# A nanobody interface on a MarR family repressor

The surface covered by this nanobody was mostly helical: parts of three helices and the short loops beside them, with charged, polar and nonpolar groups close together. It belonged to a MarR family 2-MHQ and catechol resistance regulon transcriptional repressor from Microbacteriaceae, and the sequence used may represent only one domain. All structures and outcomes here were predicted by a model, and none was tested experimentally.

Target sequence: MLRFIHAVAQEGAAELREFGLTPAQYQLLVQVGRRPGVAQWQLVEAFGVTKGNVSQLVKRLEQAGLVERARVKASDELSLTDSGRALLERVMPAHDEFMDRQFAALDRGELDTLMRLIMRLARP

Starting nanobody (VHH): QVQLVESGGGLVQAGGSLRLSCAASGFTVSEQVMHWYRQAPGKEREWVAAIFADNGFTHYADSVKGRFTISRDNAKNTVYLQMNSLKPEDTAVYYCNVYLTDDDGETYQYWGQGTQVTVSS

This is the structural model for those sequences.
């Protein structure tokens, strides 16, 4: 199981790099695209990482012109720029197809069984 | 001081080609994501293309994909927009653009003065 997870993660990172993105940058773009106006502190909770790490990711995407922020009351709200939206619209279908290929050896019933078995192993 | 100076615009017939240049000073183009935007009369400024720092990955608005190519010459600190198969709809003022972060972590957007492209039918 660990070898499969690492291989998928490694190949996924390589695929995203062809679009100029790290996996973390991609996930941040996805979250901002799903939740226009999301506050930066809400992303800290979603990512389960430090406040400093999210701040650096936002800064990098802002420098790339993919994300913009607006001060609303006491918080910075994030949204995609036109460039960021266009990039996400190109990358998301390609990345979804990549993920589908990683599980292509399984039919739907096998995938459903795998998911049920994984959930049985997961602890509260 | 950050400066962006666009050039290479002009009048061209539909189906023709132009190459725009954006000479940059005050920062290194290869270290930044560089953008082209355009604004047609009476319309909002729209994003056209970007070239990423370091690896040089490019991406384009759907309206120009396959016809326009963004590139850069790091030795000249210059970004280009090669525009082929031009259409009257491409008529606009073209701007290059960069986002830069200051020492305090604040990010600012910088624009050139623009270069006019006019495509006649």
């Amino acid at each position: 199981m660990l070898r499969f997870i690492h291989a998928v993660a490694q190949e996924g990172a390589a695929e995203l790099r062809e679009f100029g993105l790290t996996p973390a940058q991609y996930q941040l773009l996805v979250q901002v695209g799903r939740r226009p106006g999301v506050a930066q502190w809400q992303l800290v909770e979603a990512f389960g990482v430090t406040k400093g790490n999210v701040s650096q990711l936002v800064k990098r995407l802002e420098q790339a012109g993919l994300v913009e922020r607006a001060r609303v009351k006491a918080s910075d709200e994030l949204s995609l720029t036109d460039s960021g939206r266009a990039l996400l619209e190109r990358v998301m279908p390609a990345h979804d197809e990549f993920m589908d290929r990683q599980f292509a050896a399984l039919d739907r019933g096998e995938l459903d069984t795998l998911m049920r078995l994984i959930m049985r192993l997961a602890r509260p | 001081q950050v400066q962006l100076v666009e050039s290479g615009g002009g009048l061209v017939q539909a189906g023709g080609s132009l190459r725009l240049s954006c000479a940059a000073s005050g920062f290194t183009v290869s270290e930044q994501v560089m953008h082209w935007y355009r604004q047609a009369p009476g319309k909002e400024r729209e994003w056209v293309a970007a070239i990423f720092a370091d690896n040089g990955f490019t991406h384009y608005a759907d309206s120009v994909k396959g016809r326009f190519t963004i590139s850069r010459d790091n030795a000249k600190n210059t970004v280009y927009l090669q525009m082929n198969s031009l259409k009257p709809e491409d008529t606009a003022v073209y701007y290059c653009n960069v986002y830069l972060t200051d020492d305090d972590g604040e990010t600012y957007q910088y624009w050139g003065q623009g270069t006019q492209v006019t495509v006649s039918s």

Numbering runs sequentially along each chain and follows no antibody scheme. Substitutions always refer to the binder. The starting design had no reliably predicted binding pose, and each round modified the best design so far, called the current lead.

## CDR3 and the target's Lys59 to Gly65 stretch

Round 1 made the CDR3 substitutions Y99R/T101E, and the pair came out ahead in the prediction. A defined pose emerged, with the binder's Arg99 lying against the target's Gln63 and Gly65. Its Glu101 formed a salt bridge with the target's Lys59 and a hydrogen bond to Gln63. Long polar side chains plausibly suited this polar patch, although neither could be credited alone. This design became the current lead.

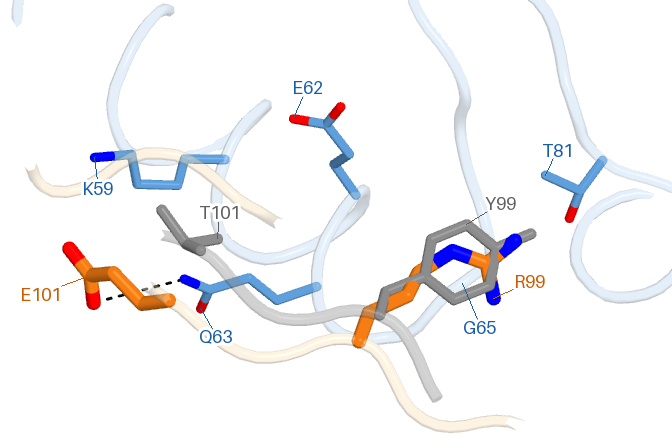
Y99R/T101E near the target's Lys59, Glu62, Gln63 and Gly65, with old side chains in gray, new ones in orange and target residues in blue. In every panel, a dashed line is a polar contact in that particular model; only those that persist from model to model count as bonds in the text.

R99Q, in round 2, was expected to reduce affinity and was dropped. Glutamine still touched the target's Gln63 and replaced the packing against Gly65 with a hydrogen bond to its backbone. That bond apparently did not make up for arginine's reach or charge.

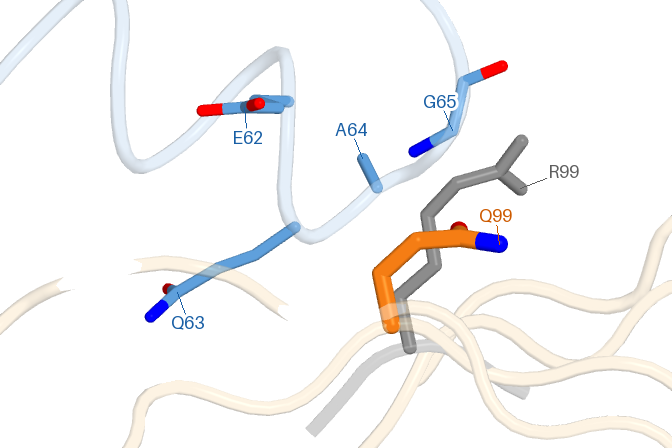
R99Q beside the target's Gln63, Ala64 and Gly65.

Round 3 tried R99K/E101D, which was predicted to be severely damaging. Both charges were preserved, yet the model could no longer place the binder reliably. Lysine lacks arginine's flat guanidinium group, and aspartate is shorter than glutamate, so shape may have mattered at either position.

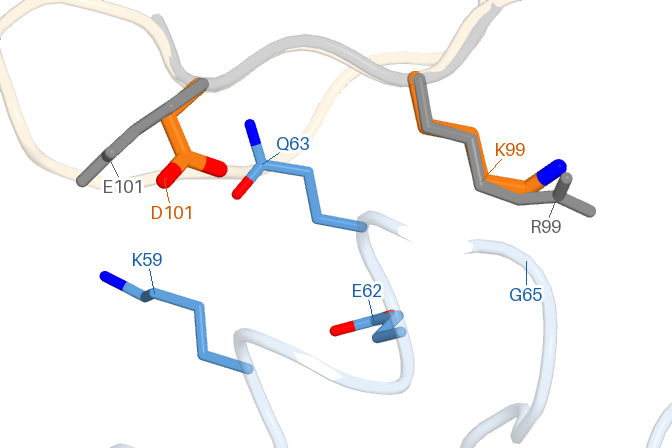
R99K/E101D with the target's Lys59, Glu62, Gln63 and Gly65.

## CDR2 and the target's Arg17 to Gly20 turn

In round 4, F52M came out far ahead in the prediction and became the current lead. The binder's Phe52 had rested on the target's Gly20, Leu66 and Leu87, whereas methionine touched Gly20 and Leu87 only. Elsewhere, the binder's His59 gained a hydrogen bond to the target's Ser83 backbone and packing against Ala86, and its Thr107 gained a hydrogen bond to the target's Gln63. The binder's Thr58 lost a backbone hydrogen bond to the target's Arg90, and Thr107 left the target's Glu62. A slimmer, flexible nonpolar side chain probably let the surrounding interface settle better.

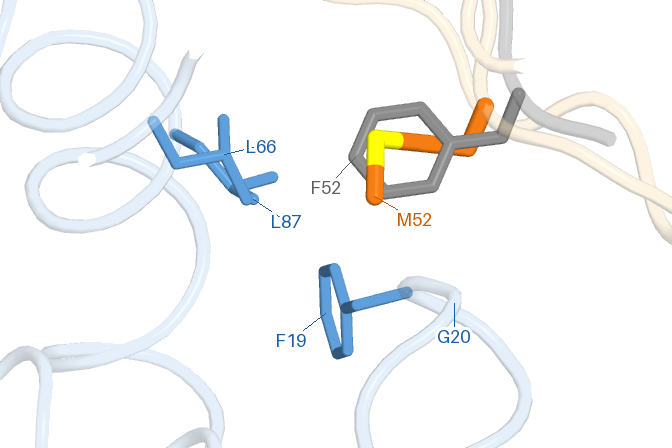
F52M among the target's Phe19, Gly20, Leu66 and Leu87.

Round 5 introduced N55E, which was expected to reduce affinity sharply. The binder's Asn55 had hydrogen-bonded to the backbone of the target's Arg17 and Glu18, and with glutamate no dependable pose remained. A carboxylate cannot donate hydrogen bonds as an amide does, and it may have been repelled by backbone carbonyls or by Glu18.

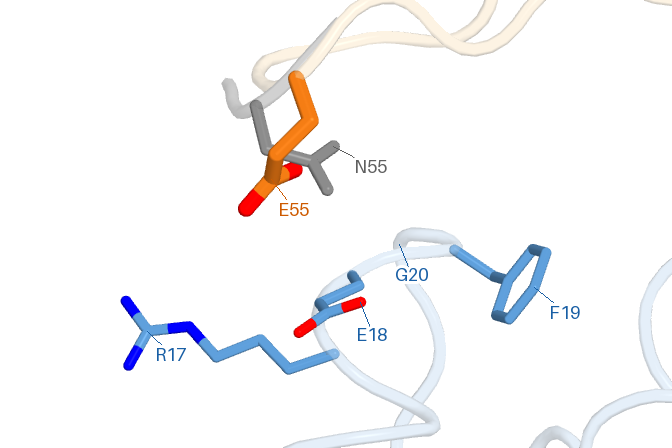
N55E next to the target's Arg17, Glu18, Phe19 and Gly20.

## Around the target's Lys59 and Ala64

G105E, the CDR3 substitution of round 6, was predicted to be tolerated, without gain. A salt bridge to the target's Lys59 replaced glycine's backbone hydrogen bond to it, while the binder's Thr107 lost its bond to the target's Gln63. The binder's Glu101 already paired with that lysine, so further negative charge perhaps had little to add. The current lead stayed.

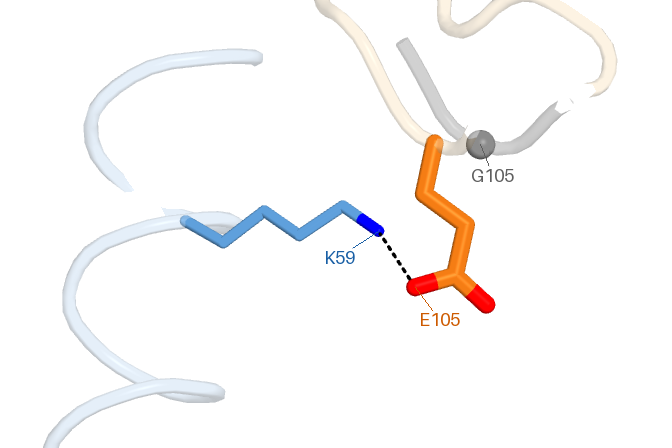
G105E and the target's Lys59.

Round 7 tested E101M, and the prediction was essentially unchanged. Methionine gave up the salt bridge and instead lay along the target's Lys59 and Gln63. The binder's Gly105 and Thr107 also lost their respective hydrogen bonds to those residues. The salt bridge thus appeared replaceable by packing, though the substitution was not kept.

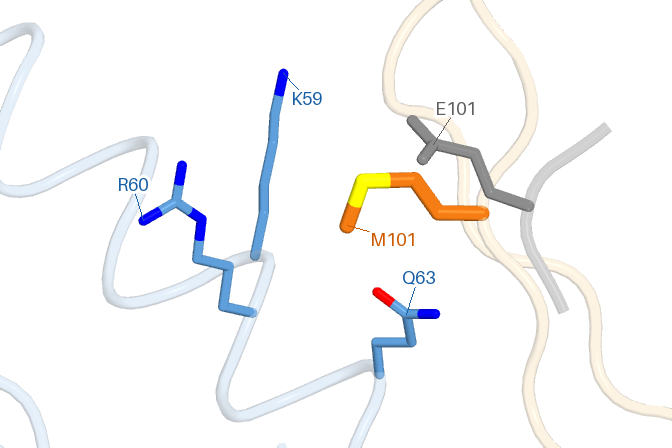
E101M near the target's Lys59, Arg60 and Gln63.

In round 8, V33H in CDR1 came out level with the current lead and was set aside. Histidine leaned on the target's Ala64 as valine had, while the binder's Met52 lost touch with the target's Leu87. The larger ring seemed to fit without finding a new partner.

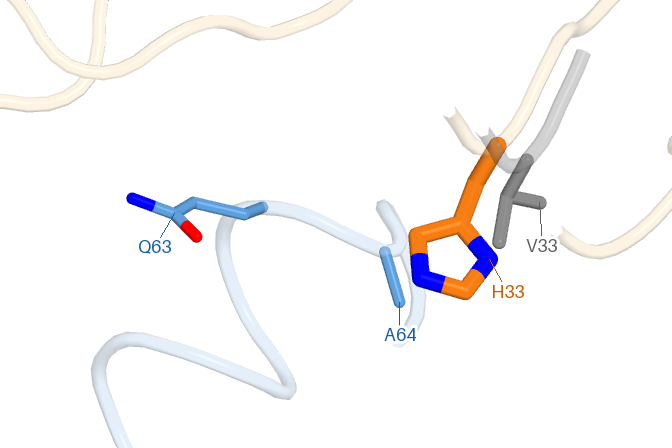
V33H beside the target's Gln63 and Ala64.

The pair V33T/M52Y fell far behind in the prediction in round 9, leaving no trustworthy pose. Threonine put a hydroxyl against the target's Ala64, and tyrosine restored a rigid ring where methionine had met the target's Gly20 and Leu87. The earlier gain on removing phenylalanine made tyrosine a reasonable suspect, but its effect was not isolated.

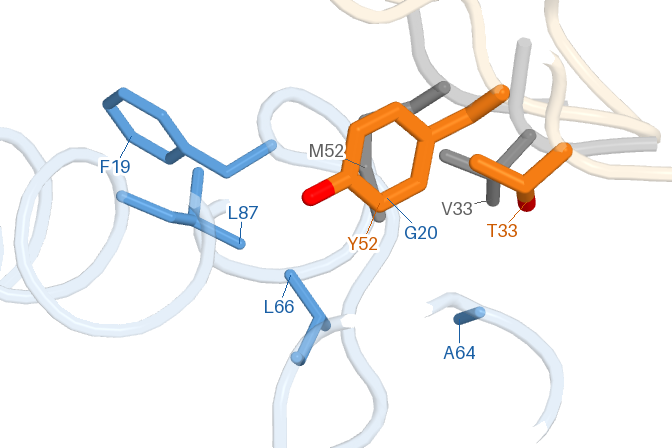
V33T/M52Y with the target's Phe19, Gly20, Ala64, Leu66 and Leu87.

## The patches at the target's Leu87 and Gln63

Round 10 combined F57K/R99H, and the model predicted a large loss of affinity, with no settled pose. In CDR2, the binder's Phe57 had packed against the target's Phe19, Leu87 and Arg90. Lysine removed that aromatic surface and brought positive charge toward Arg90, while histidine shortened the reach toward the target's Gln63 and Gly65. Either substitution could have been responsible.

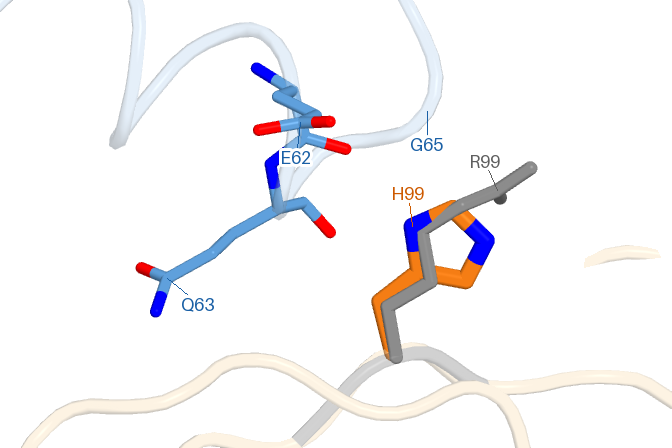
R99H near the target's Glu62, Gln63 and Gly65, with the variant laid onto the earlier design's pose.

G105L/T107V, in round 11, made no appreciable difference to the prediction and was not retained. Leucine preserved the backbone hydrogen bond to the target's Lys59. Valine lacked threonine's bond to the target's Gln63 but packed against Lys59, Glu62 and Gln63, and the binder's Gln32 picked up a hydrogen bond to Gln63. These exchanges seemingly balanced out.

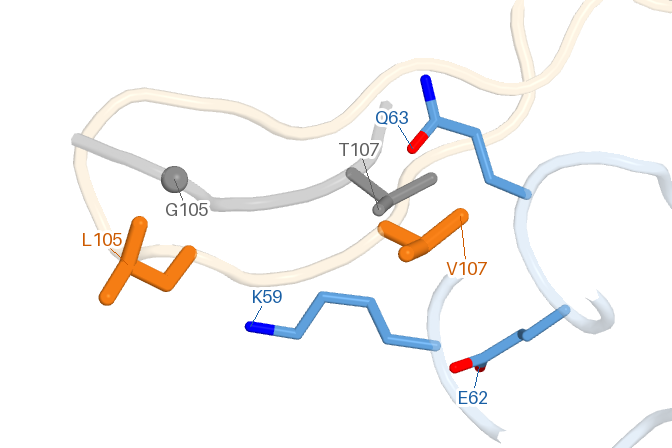
G105L/T107V alongside the target's Lys59, Glu62 and Gln63.

For round 12, M52T/G105D was predicted to be highly damaging, and the binder's placement became uncertain. Position 105 had accepted both glutamate and leucine, so suspicion fell mainly on threonine, which was perhaps too short and polar to span the target's Gly20 and Leu87. Aspartate could not be excluded as a cause.

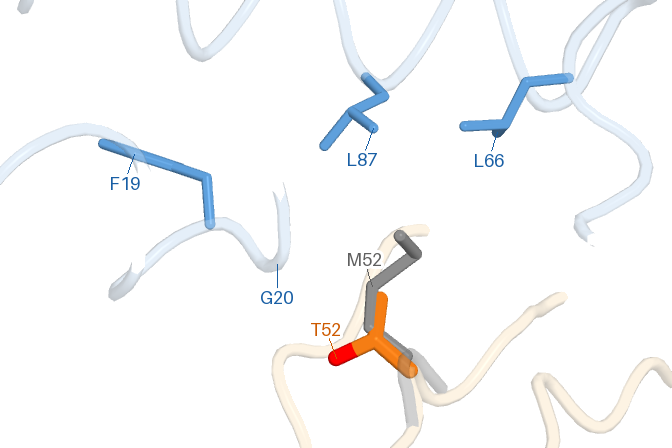
M52T among the target's Phe19, Gly20, Leu66 and Leu87.

Round 13 made F57Y, which was expected to leave affinity about the same. Tyrosine stayed against the target's Phe19 and Leu87 but no longer packed on Arg90, and the binder's Thr107 again lost its hydrogen bond. Retaining the six-membered ring appeared sufficient, and the current lead kept phenylalanine.

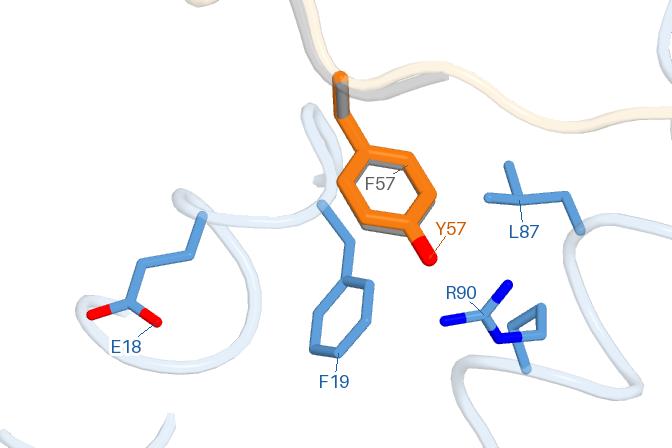
F57Y near the target's Phe19, Leu87 and Arg90.

With F57W/G105S, round 14 came out behind in the prediction. Tryptophan touched the target's Phe19 and Arg90 but missed Leu87. Serine maintained the backbone bond to the target's Lys59, and the binder's Thr107 lost its bond to the target's Gln63. Since that last loss also occurred in tolerated variants, a poorer fit of the bulky indole was the likelier, though unproven, explanation.

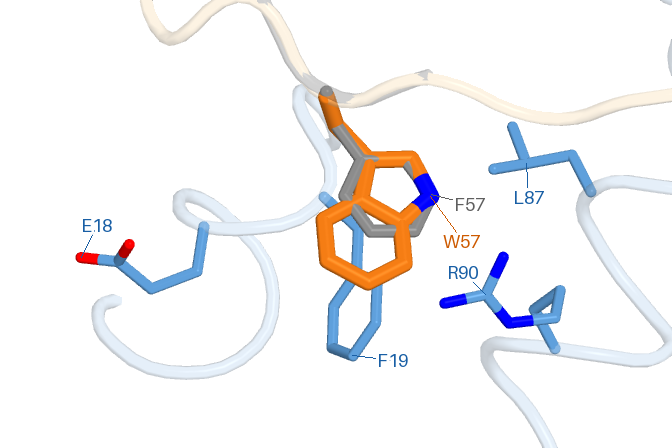
F57W near the target's Phe19, Leu87 and Arg90.

The CDR2 pair N55Q/H59M was predicted to be tolerated in round 15, and the current lead stood. Glutamine only grazed the target's Arg17 and Glu18. Methionine retained packing against the target's Ala86 and Leu87 but lost histidine's hydrogen bonding to Ser83, and the binder's Thr107 bond also disappeared. These polar contacts therefore seemed dispensable in this combination, which suggested that charge, more than length or lost bonding, had hurt N55E.

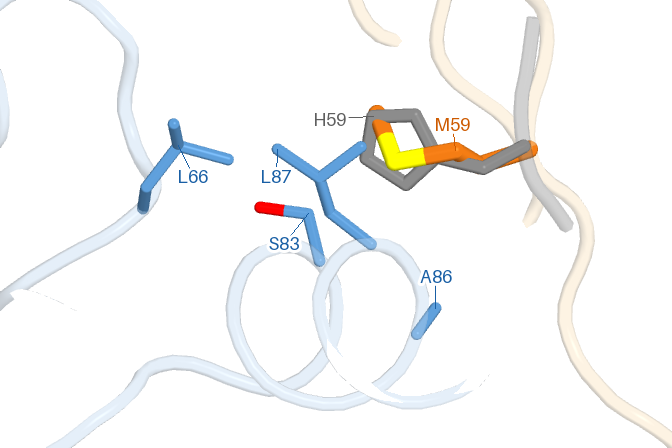
H59M beside the target's Ser83, Ala86 and Leu87.

## Positions flanking the main contacts

Round 16 brought Y108R in CDR3, which was expected to enhance affinity and became the current lead. Neither tyrosine nor arginine made consistent contact with the target, so the contacts did not explain the gain.

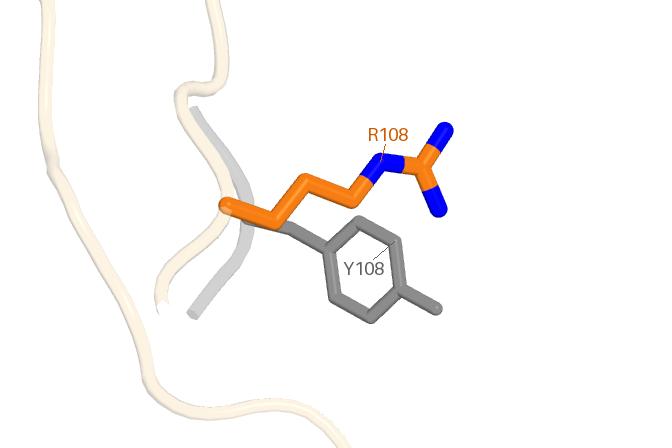
Y108R, with no target residue close enough to be drawn.

In round 17, A50Y in CDR2 came out far behind in the prediction. Alanine had just brushed the target's Ser83, and tyrosine yielded no reliable pose. Such a light contact evidently did not guarantee spare room, and the ring probably crowded the interface.

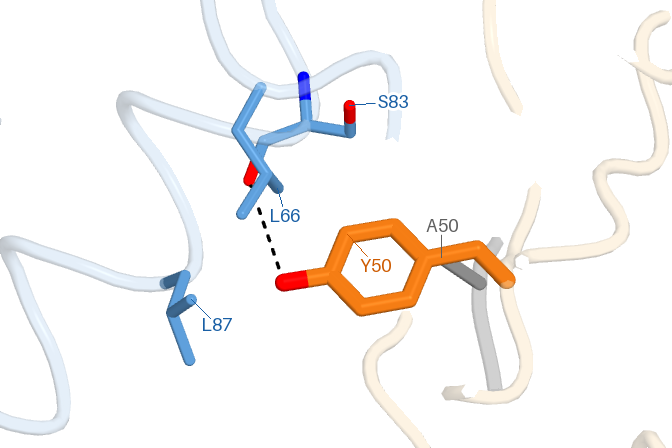
A50Y near the target's Leu66, Ser83 and Leu87.

## What this target wants from a binder

The best design overall came from round 16. It carried F52M/Y99R/T101E/Y108R and finished far ahead of the start in the prediction, with a confidently modelled interface.

Final nanobody: QVQLVESGGGLVQAGGSLRLSCAASGFTVSEQVMHWYRQAPGKEREWVAAIMADNGFTHYADSVKGRFTISRDNAKNTVYLQMNSLKPEDTAVYYCNVRLEDDDGETRQYWGQGTQVTVSS

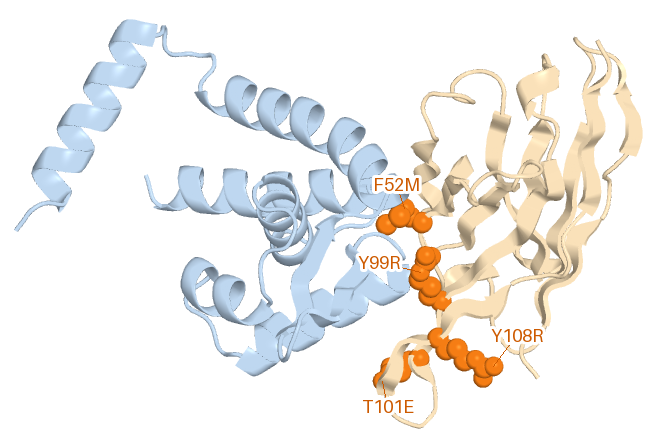
The whole final complex, with the target in pale blue, the binder in pale orange and side chains that differ from the start as orange spheres.

Besides the positions explored, the binder's His35 hydrogen-bonded to the target's Ala64 backbone and packed against Gly65, and its framework Trp47 covered the target's Asp82, Ser83 and Ala86. The binder's Asp62 sat near the target's Glu89, a like-charge pairing that no round examined.

In CDR2, the predictions favored flexible, nonpolar methionine at 52 over the target's Gly20 and Leu87, and phenylalanine or tyrosine at 57 against the target's Phe19 and Leu87. They also favored a neutral amide at 55 and a small residue at 50. In CDR3, they favored arginine at 99 against the target's Gln63 and Gly65, and a long side chain at 101, either glutamate or methionine, beside the target's Lys59. Arginine at 108 helped for unexplained reasons, while binder positions 33, 59, 105 and 107 allowed some variation.

The clearest things to avoid in the predictions were glutamate at 55, tyrosine at 50 and glutamine at 99, each tested alone. Tyrosine or threonine at 52, lysine or tryptophan at 57, lysine or histidine at 99 and aspartate at 101 appeared only in losing pairs, so they remained suspects.